# A nanobody against an ArsR-family transcription regulator

Target, from Lactobacillaceae (possibly one domain of the protein): MVSSEEALQEFRETIPIFEVLADERRQQIMIELSQHAQGMTVGELTERMHISQPAVSHQLKTLKERHFVAVEHQGTRNYYRVTFDAPLTQVEHLIHTLKADLELKPYLH

Starting nanobody: EVQLVESGGGLVQAGGSLRLSCVASGIEISKSSMAWYRQPPGNERDWVATIGSDVAYYADSVKGRFTVSRDNAKNTLYLQMNSLEPEDTATYYCWDFKRGIWGQGTLVTVSS

Folding the sequences together gives this model.
């Protein structure tokens, strides 16, 4: 029987994923990167954003730490691109856990 | 430094059984939700089974045929596969929920 404590623990561990996705600046960065399969530099992203380059760089650090983007080093330049796989798999798995909890032991309030 | 290494794959006849192993290093599998996924040739990776702290649970396609378990002393995750069918042919991966880490995969081929 999947316990509600176990389901809650997985939910808590996925909260940072939703917090990353909730920020409009990070959403816009993700949209820009998704349209450029070869990736974009911080400078290129900054040209499309209406915030400073240090602010863009800060948002990219957050996205990289949570595995929403990856960086590829080409010569002297760093190209960022969307990777999504890890956060999407964690969210998908949370859904499997929640379904197993609700199916095995009905939830009561 | 964290690694998951799958083994036990191979060629098996339909109706047969196989046990897969996933040896973990750099993490304690007793403290994480661990899962098996599979990727059939030319297809997307699909969830197979998960073992949490207390309970195992399964995709509908494998319920009653597959059993996930772990041996905490050996830091090893297992997938016992019974009544295998050709559609179970895939590369099987173990996966750590907490860190989002995949193993390298082990190929299972089920012949008719």
């Amino acid at each position: 029987m999947v316990s509600s404590e176990e389901a809650l623990q997985e939910f808590r561990e996925t909260i940072p994923i939703f917090e990353v996705l909730a920020d409009e600046r990070r959403q816009q960065i993700m949209i820009e990167l998704s349209q450029h399969a070869q990736g974009m530099t911080v400078g290129e992203l900054t040209e499309r954003m209406h915030i400073s380059q240090p602010a863009v760089s800060h948002q990219l650090k957050t996205l990289k730490e949570r595995h929403f983007v990856a960086v590829e080093h080409q010569g002297t330049r760093n190209y960022y691109r969307v990777t999504f796989d890890a956060p999407l798999t964690q969210v998908e798995h949370l859904i499997h856990t929640l379904k197993a909890d609700l199916e095995l032991k009905p939830y009561l309030h | 430094e964290v690694q998951l290494v799958e083994s036990g794959g191979g060629l098996v006849q339909a109706g047969g059984s196989l046990r897969l192993s996933c040896v973990a290093s750099g993490i304690e599998i007793s403290k994480s939700s661990m899962a098996w996924y599979r990727q059939p040739p030319g297809n997307e990776r699909d969830w197979v089974a998960t073992i949490g702290s207390d309970v195992a649970y399964y995709a509908d396609s494998v319920k009653g045929r597959f059993t996930v378990s772990r041996d905490n002393a050996k830091n090893t995750l297992y997938l016992q596969m019974n009544s295998l069918e050709p559609e179970d042919t895939a590369t099987y991966y173990c996966w750590d929920f907490k860190r989002g880490i995949w193993g390298q995969g082990t190929l299972v081929t089920v012949s008719s």

The site was largely helical. One side comprised the target's M1 and V2, followed by an acidic stretch containing E6, E10 and E13. The other ran from D85 through T89, Q90, H93, H96 and T97 to A100. The nanobody met this surface with its three CDR loops and with framework residues Y37, W47 and W102.

All structures and binding effects described here came from computer prediction, not laboratory measurement. Residues are numbered sequentially along each chain rather than by an antibody scheme. Every mutation was made in the nanobody, on the best design so far, called the current lead.

## Step 1: I29N, S33T, D54T and F97Y

The binder's S33 hydrogen-bonded to target E10, and its F97 lay against target E10, E13, T14, Q90 and H93. Binder D54 only grazed target E6, while I29 had no stable partner. The variant was predicted to bind worse. It could not be placed reliably on the target, and no single mutation could be blamed.

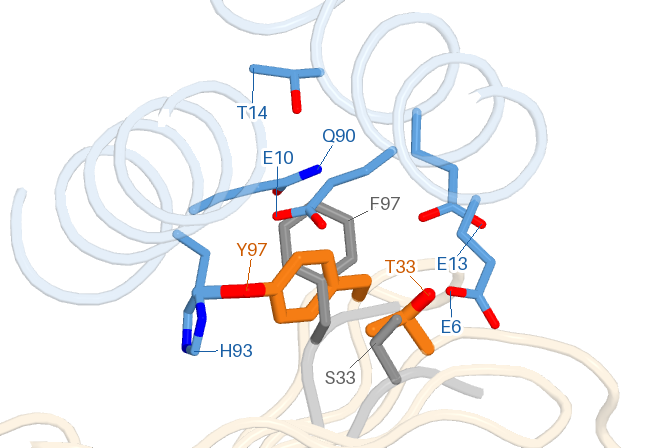
F97Y and S33T near target E10, E13, Q90 and H93, with old side chains gray, new ones orange and target residues blue. Dashes in these pictures mark polar contacts in a single prediction; some don't hold up in repeat predictions, and the text doesn't count them.

## Step 2: Y57T

In CDR2, Y57 rested on target V2, T97 and A100 and hydrogen-bonded to T97. With threonine there, the modelled interaction got weaker, and the binding orientation became uncertain. A short side chain probably could not span the patch that the ring had covered.

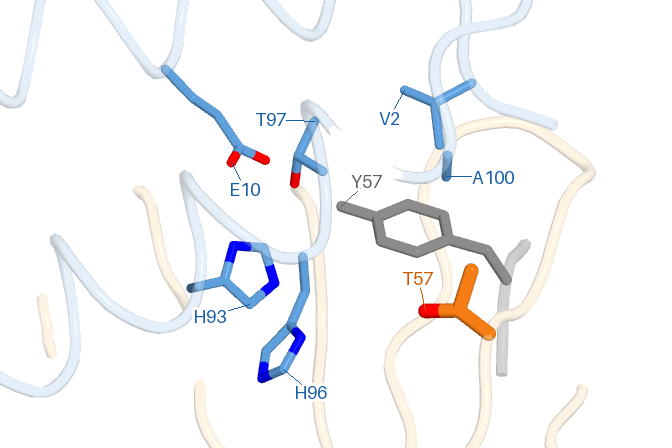
Y57T with target V2, T97 and A100.

## Step 3: S53P, V55G, F97Y and K98R

The backbone of binder S53 hydrogen-bonded to target E6, and binder V55 touched target M1 and V2. In CDR3, F97 lay between the two sides of the site, while K98 brushed target E13 and Q90. The predicted effect was negative, and no dependable pose emerged. Proline lacks a backbone NH and might have broken the bond to E6, but this was not tested separately.

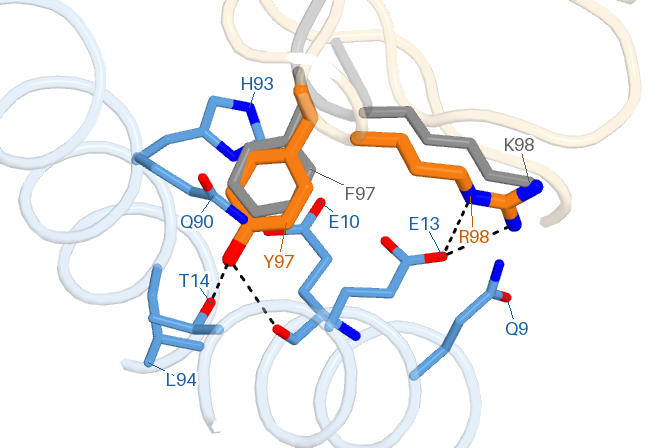
F97Y and K98R with target E10, E13, Q90 and H93.

## Step 4: S33R

Serine 33, in CDR1, offered a hydrogen bond to target E10. Arginine was predicted to boost binding greatly, and the variant became the current lead. R33 formed salt bridges with target E10 and E13 and packed against E10 and H93. Its long, positively charged side chain appeared well matched to the clustered carboxylates.

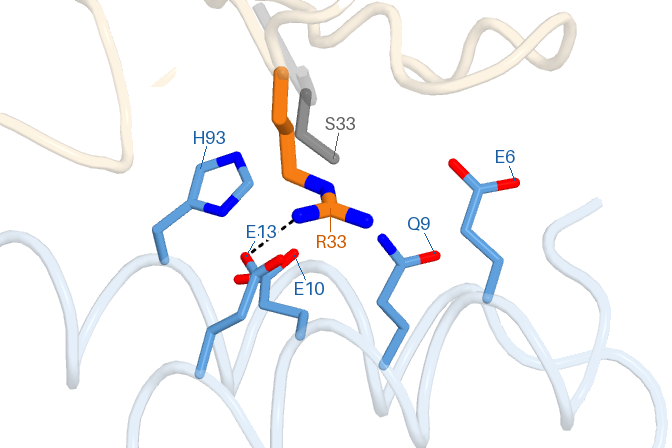
S33R with target E6, E10, E13 and H93.

## Step 5: I29N, S30L, R33T and G100A

Binder I29 and S30 had no lasting contacts, G100 skimmed target A86 and Q90, and R33 paired with target E10 and E13. This combination was predicted to be strongly deleterious. No convincing complex was modelled. Removal of the arginine's charge was the likeliest cause, although the other mutations may have contributed.

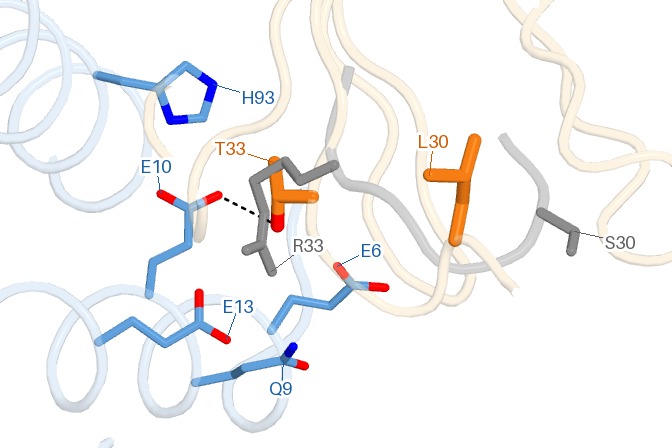
R33T and S30L, shown with target E6, E10, E13 and H93.

## Step 6: F97N

The binder's F97 packed against target E10, Q90 and H93, with a backbone hydrogen bond to Q90. The asparagine variant was predicted to bind better and took over as the current lead. N97 kept the backbone bond and the H93 contact, and added a hydrogen bond to target E10. Binder R33 exchanged target E13 for E6, and framework R45 paired with target D85. A small amide plausibly suited these polar surroundings better than a phenyl ring.

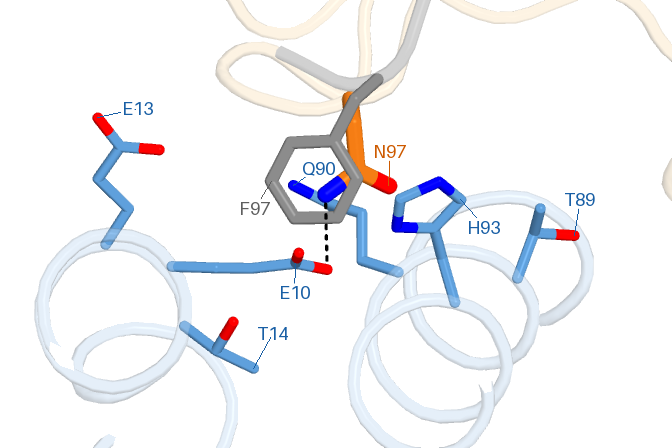
F97N with target E10, Q90 and H93.

## Step 7: V55I

Binder V55 now leaned on target E6. Enlarging it to isoleucine was predicted to be neutral, so valine stayed. I55 made only glancing contact with target M1, V2, S3 and E6, suggesting that the extra carbon found no pocket to fill.

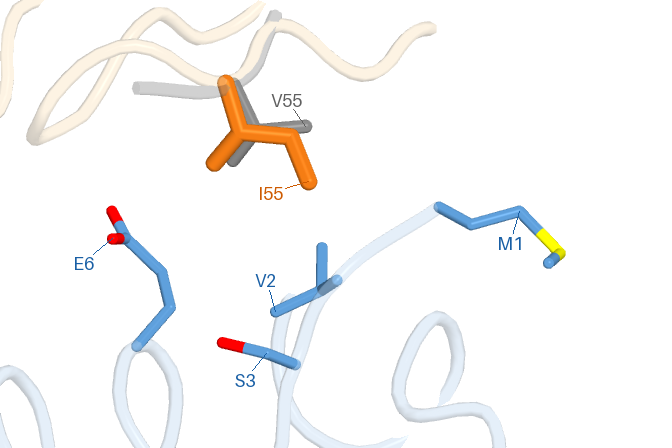
V55I with target M1, V2, S3 and E6.

## Step 8: R33Q, S53A, K98L and I101V

Binder R33 formed salt bridges with target E6 and E10, and the S53 backbone bonded to E6. Binder K98 lightly touched target E13 and Q90, while I101 had no regular contact. The modelled interaction got much weaker. The nanobody adopted a different pose, with Q33 scarcely reaching the target and A53 displaced to target Q9 and E13. Losing positive charge at both 33 and 98 may have loosened its hold on the acidic helix.

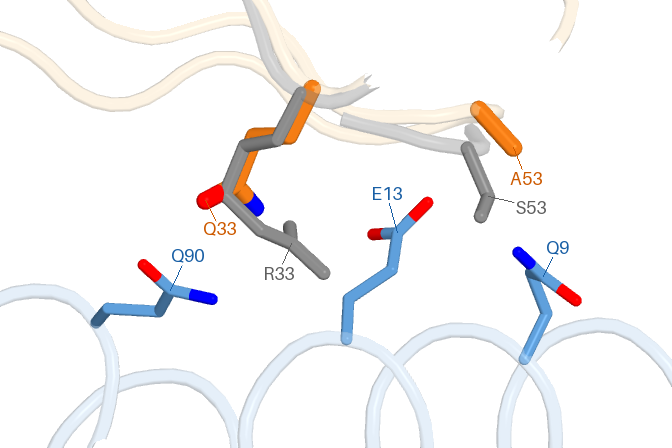
R33Q and S53A with target Q9, E13 and Q90, the lead superimposed on the variant's pose.

## Step 9: S53R

Binder S53 held target E6 through its backbone. Arginine left predicted binding about the same and was not kept. R53 made that same bond without forming a salt bridge, although binder R33 regained target E13. Positive charge near the acidic patch was apparently not enough in itself.

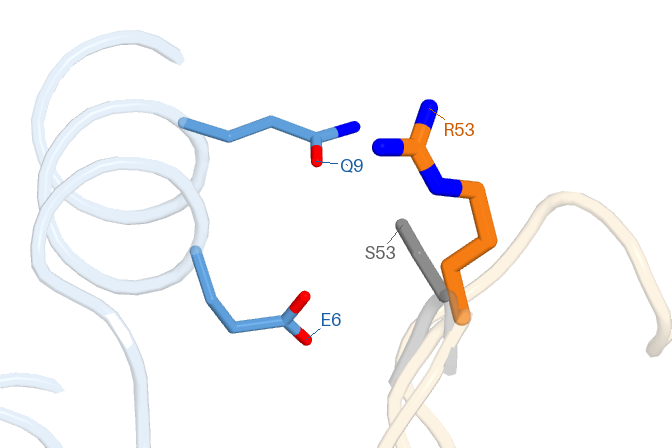
S53R with target E6 and Q9.

## Step 10: G52S, S53D, Y57W and K98R

In CDR2, G52 grazed target E6, S53 bonded to it, and Y57 covered target V2 and T97. In CDR3, K98 hardly touched target E13 and Q90. Together the mutations were predicted to be beneficial, and all four entered the current lead.

Binder S52 hydrogen-bonded to target E6. The larger W57 ring spread over target V2, E6, T97 and A100 while retaining the hydrogen bond to T97. Binder R98 gained a salt bridge to target E13 and a backbone bond to Q90, and R33 now reached E6, E10 and E13. These gains presumably outweighed the like charges of binder D53 and target E6, but the credit could not be divided.

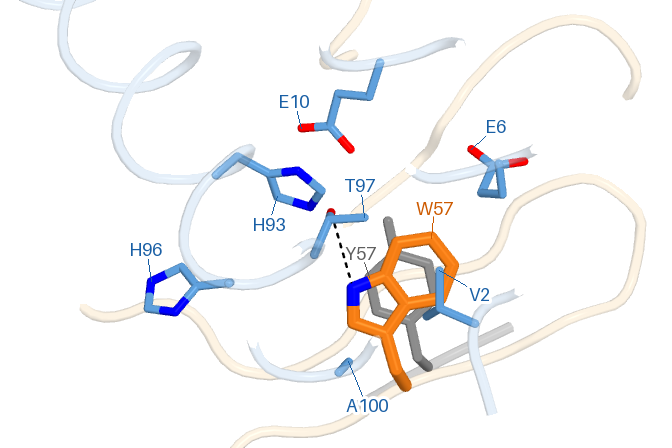
Y57W with target V2, E6, T97 and A100.

## Step 11: V55A

In this lead, V55 had only faint contact with target M1 and V2. Trimming it to alanine had a neutral predicted effect, and the lead stood. A55 still brushed target M1. As with isoleucine, side-chain size seemed to matter little at this edge of the interface.

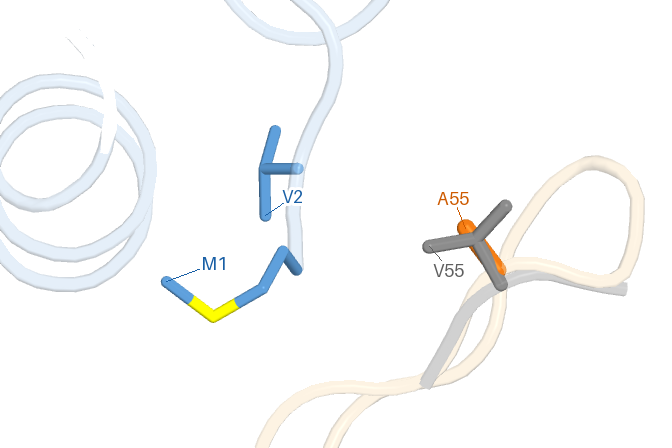
V55A with target M1 and V2.

## Step 12: R33T

Binder R33 linked target E6, E10 and E13 and lay against H93. Threonine alone was predicted to diminish binding sharply. T33 merely grazed target H93, and binder S52 and W57 both lost their contacts with target E6. The arginine therefore seemed to support neighbouring interactions as well as making its own.

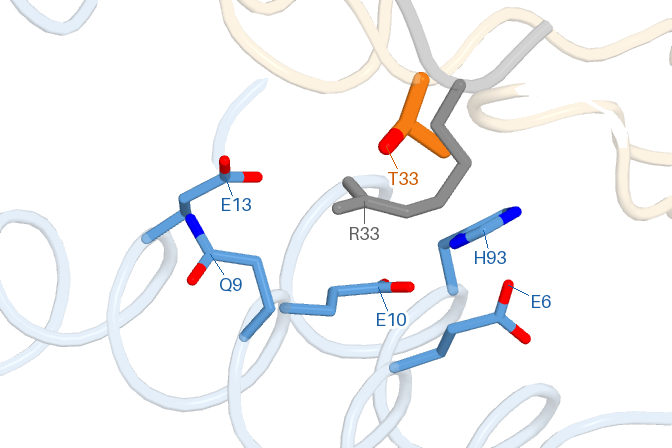
R33T with target E6, E10, E13 and H93.

## Step 13: R33F

Phenylalanine replaced the same arginine, which supplied both salt bridges and packing. The variant was predicted to bind far worse. F33 still packed against target E10 and H93, but the salt bridges at this position vanished, as did the contacts of binder S52 and W57 with target E6. Bulk apparently could not substitute for charge.

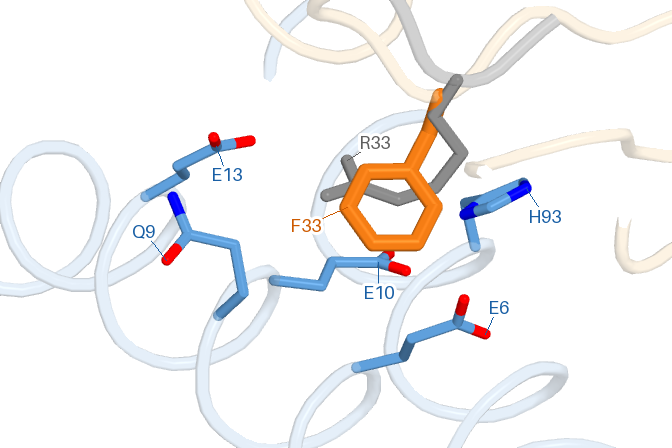
R33F with target E6, E10, E13 and H93.

## Step 14: A56G

Binder A56, in CDR2, barely reached target M1. Glycine made no appreciable difference to predicted binding and was not adopted. G56 kept the same marginal contact, so the methyl group probably contributed little.

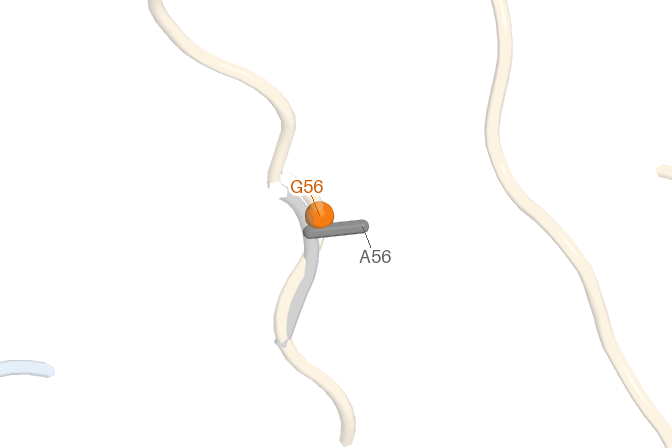
A56G, with no target residue close enough to be drawn.

## Step 15: E28D, R33T, S52G and W57Y

Binder E28 had no consistent partner, R33 engaged the target's glutamates, S52 bonded to target E6, and W57 covered the patch around target V2 and T97. The predicted effect was negative. Binder T33 hydrogen-bonded to target Q9 and E13, and Y57 to target E10 and T97, but the bonds from binder S52 to E6, N97 to E10 and R98 to E13 disappeared. The loss was milder than with R33T alone, perhaps because the new hydrogen bonds partly compensated.

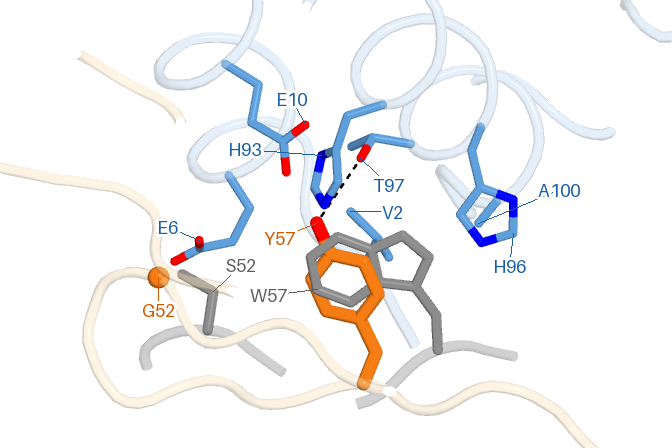
W57Y and S52G with target V2, E6, E10, T97 and A100.

## Step 16: R33N

Asparagine took the place of the arginine bridging target E6, E10 and E13. The modelled interaction got weaker, though less severely than with threonine or phenylalanine alone. N33 hydrogen-bonded to target E10, while binder R98 lost its salt bridge and S52 and W57 let go of target E6. A neutral hydrogen-bond donor seemed to recover only part of arginine's role.

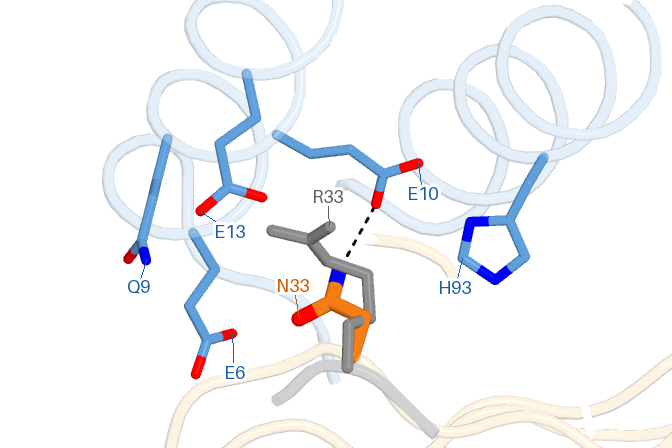
R33N with target E6, E10, E13 and H93.

## The resulting design

The best design overall was the lead from step 10: EVQLVESGGGLVQAGGSLRLSCVASGIEISKSRMAWYRQPPGNERDWVATISDDVAWYADSVKGRFTVSRDNAKNTLYLQMNSLEPEDTATYYCWDNRRGIWGQGTLVTVSS

It carried S33R, G52S, S53D, Y57W, F97N and K98R. It was predicted to bind far better than the starting nanobody, with a confidently modelled interface.

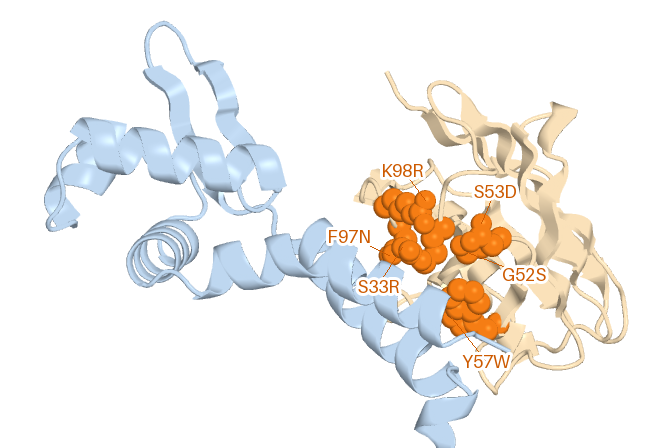
The whole final complex, with the target pale blue, the binder pale orange and side chains differing from the start as orange spheres.

## What this target wants from a binder

Above all, the predictions favored arginine at binder position 33, facing target E6, E10 and E13. They also preferred a small polar amide to phenylalanine at binder position 97, beside target E10, Q90 and H93. Position 57 appeared to need a large aromatic side chain able to cover target V2 and hydrogen-bond to T97. Tryptophan there, serine at 52 and arginine at 98 were favored only as a group that included D53, whose charge beside target E6 was of unproven value.

The remaining interface rested on binder residues that were never varied: T50 against target H93, W47 against H96, Y37 and W95 against T89, and W102 bonded to D85. The substitutions tried singly at binder positions 53, 55 and 56 changed little. The predictions argued against shortening residue 57 to threonine and, most clearly, against an uncharged side chain at position 33, whether small, polar or aromatic.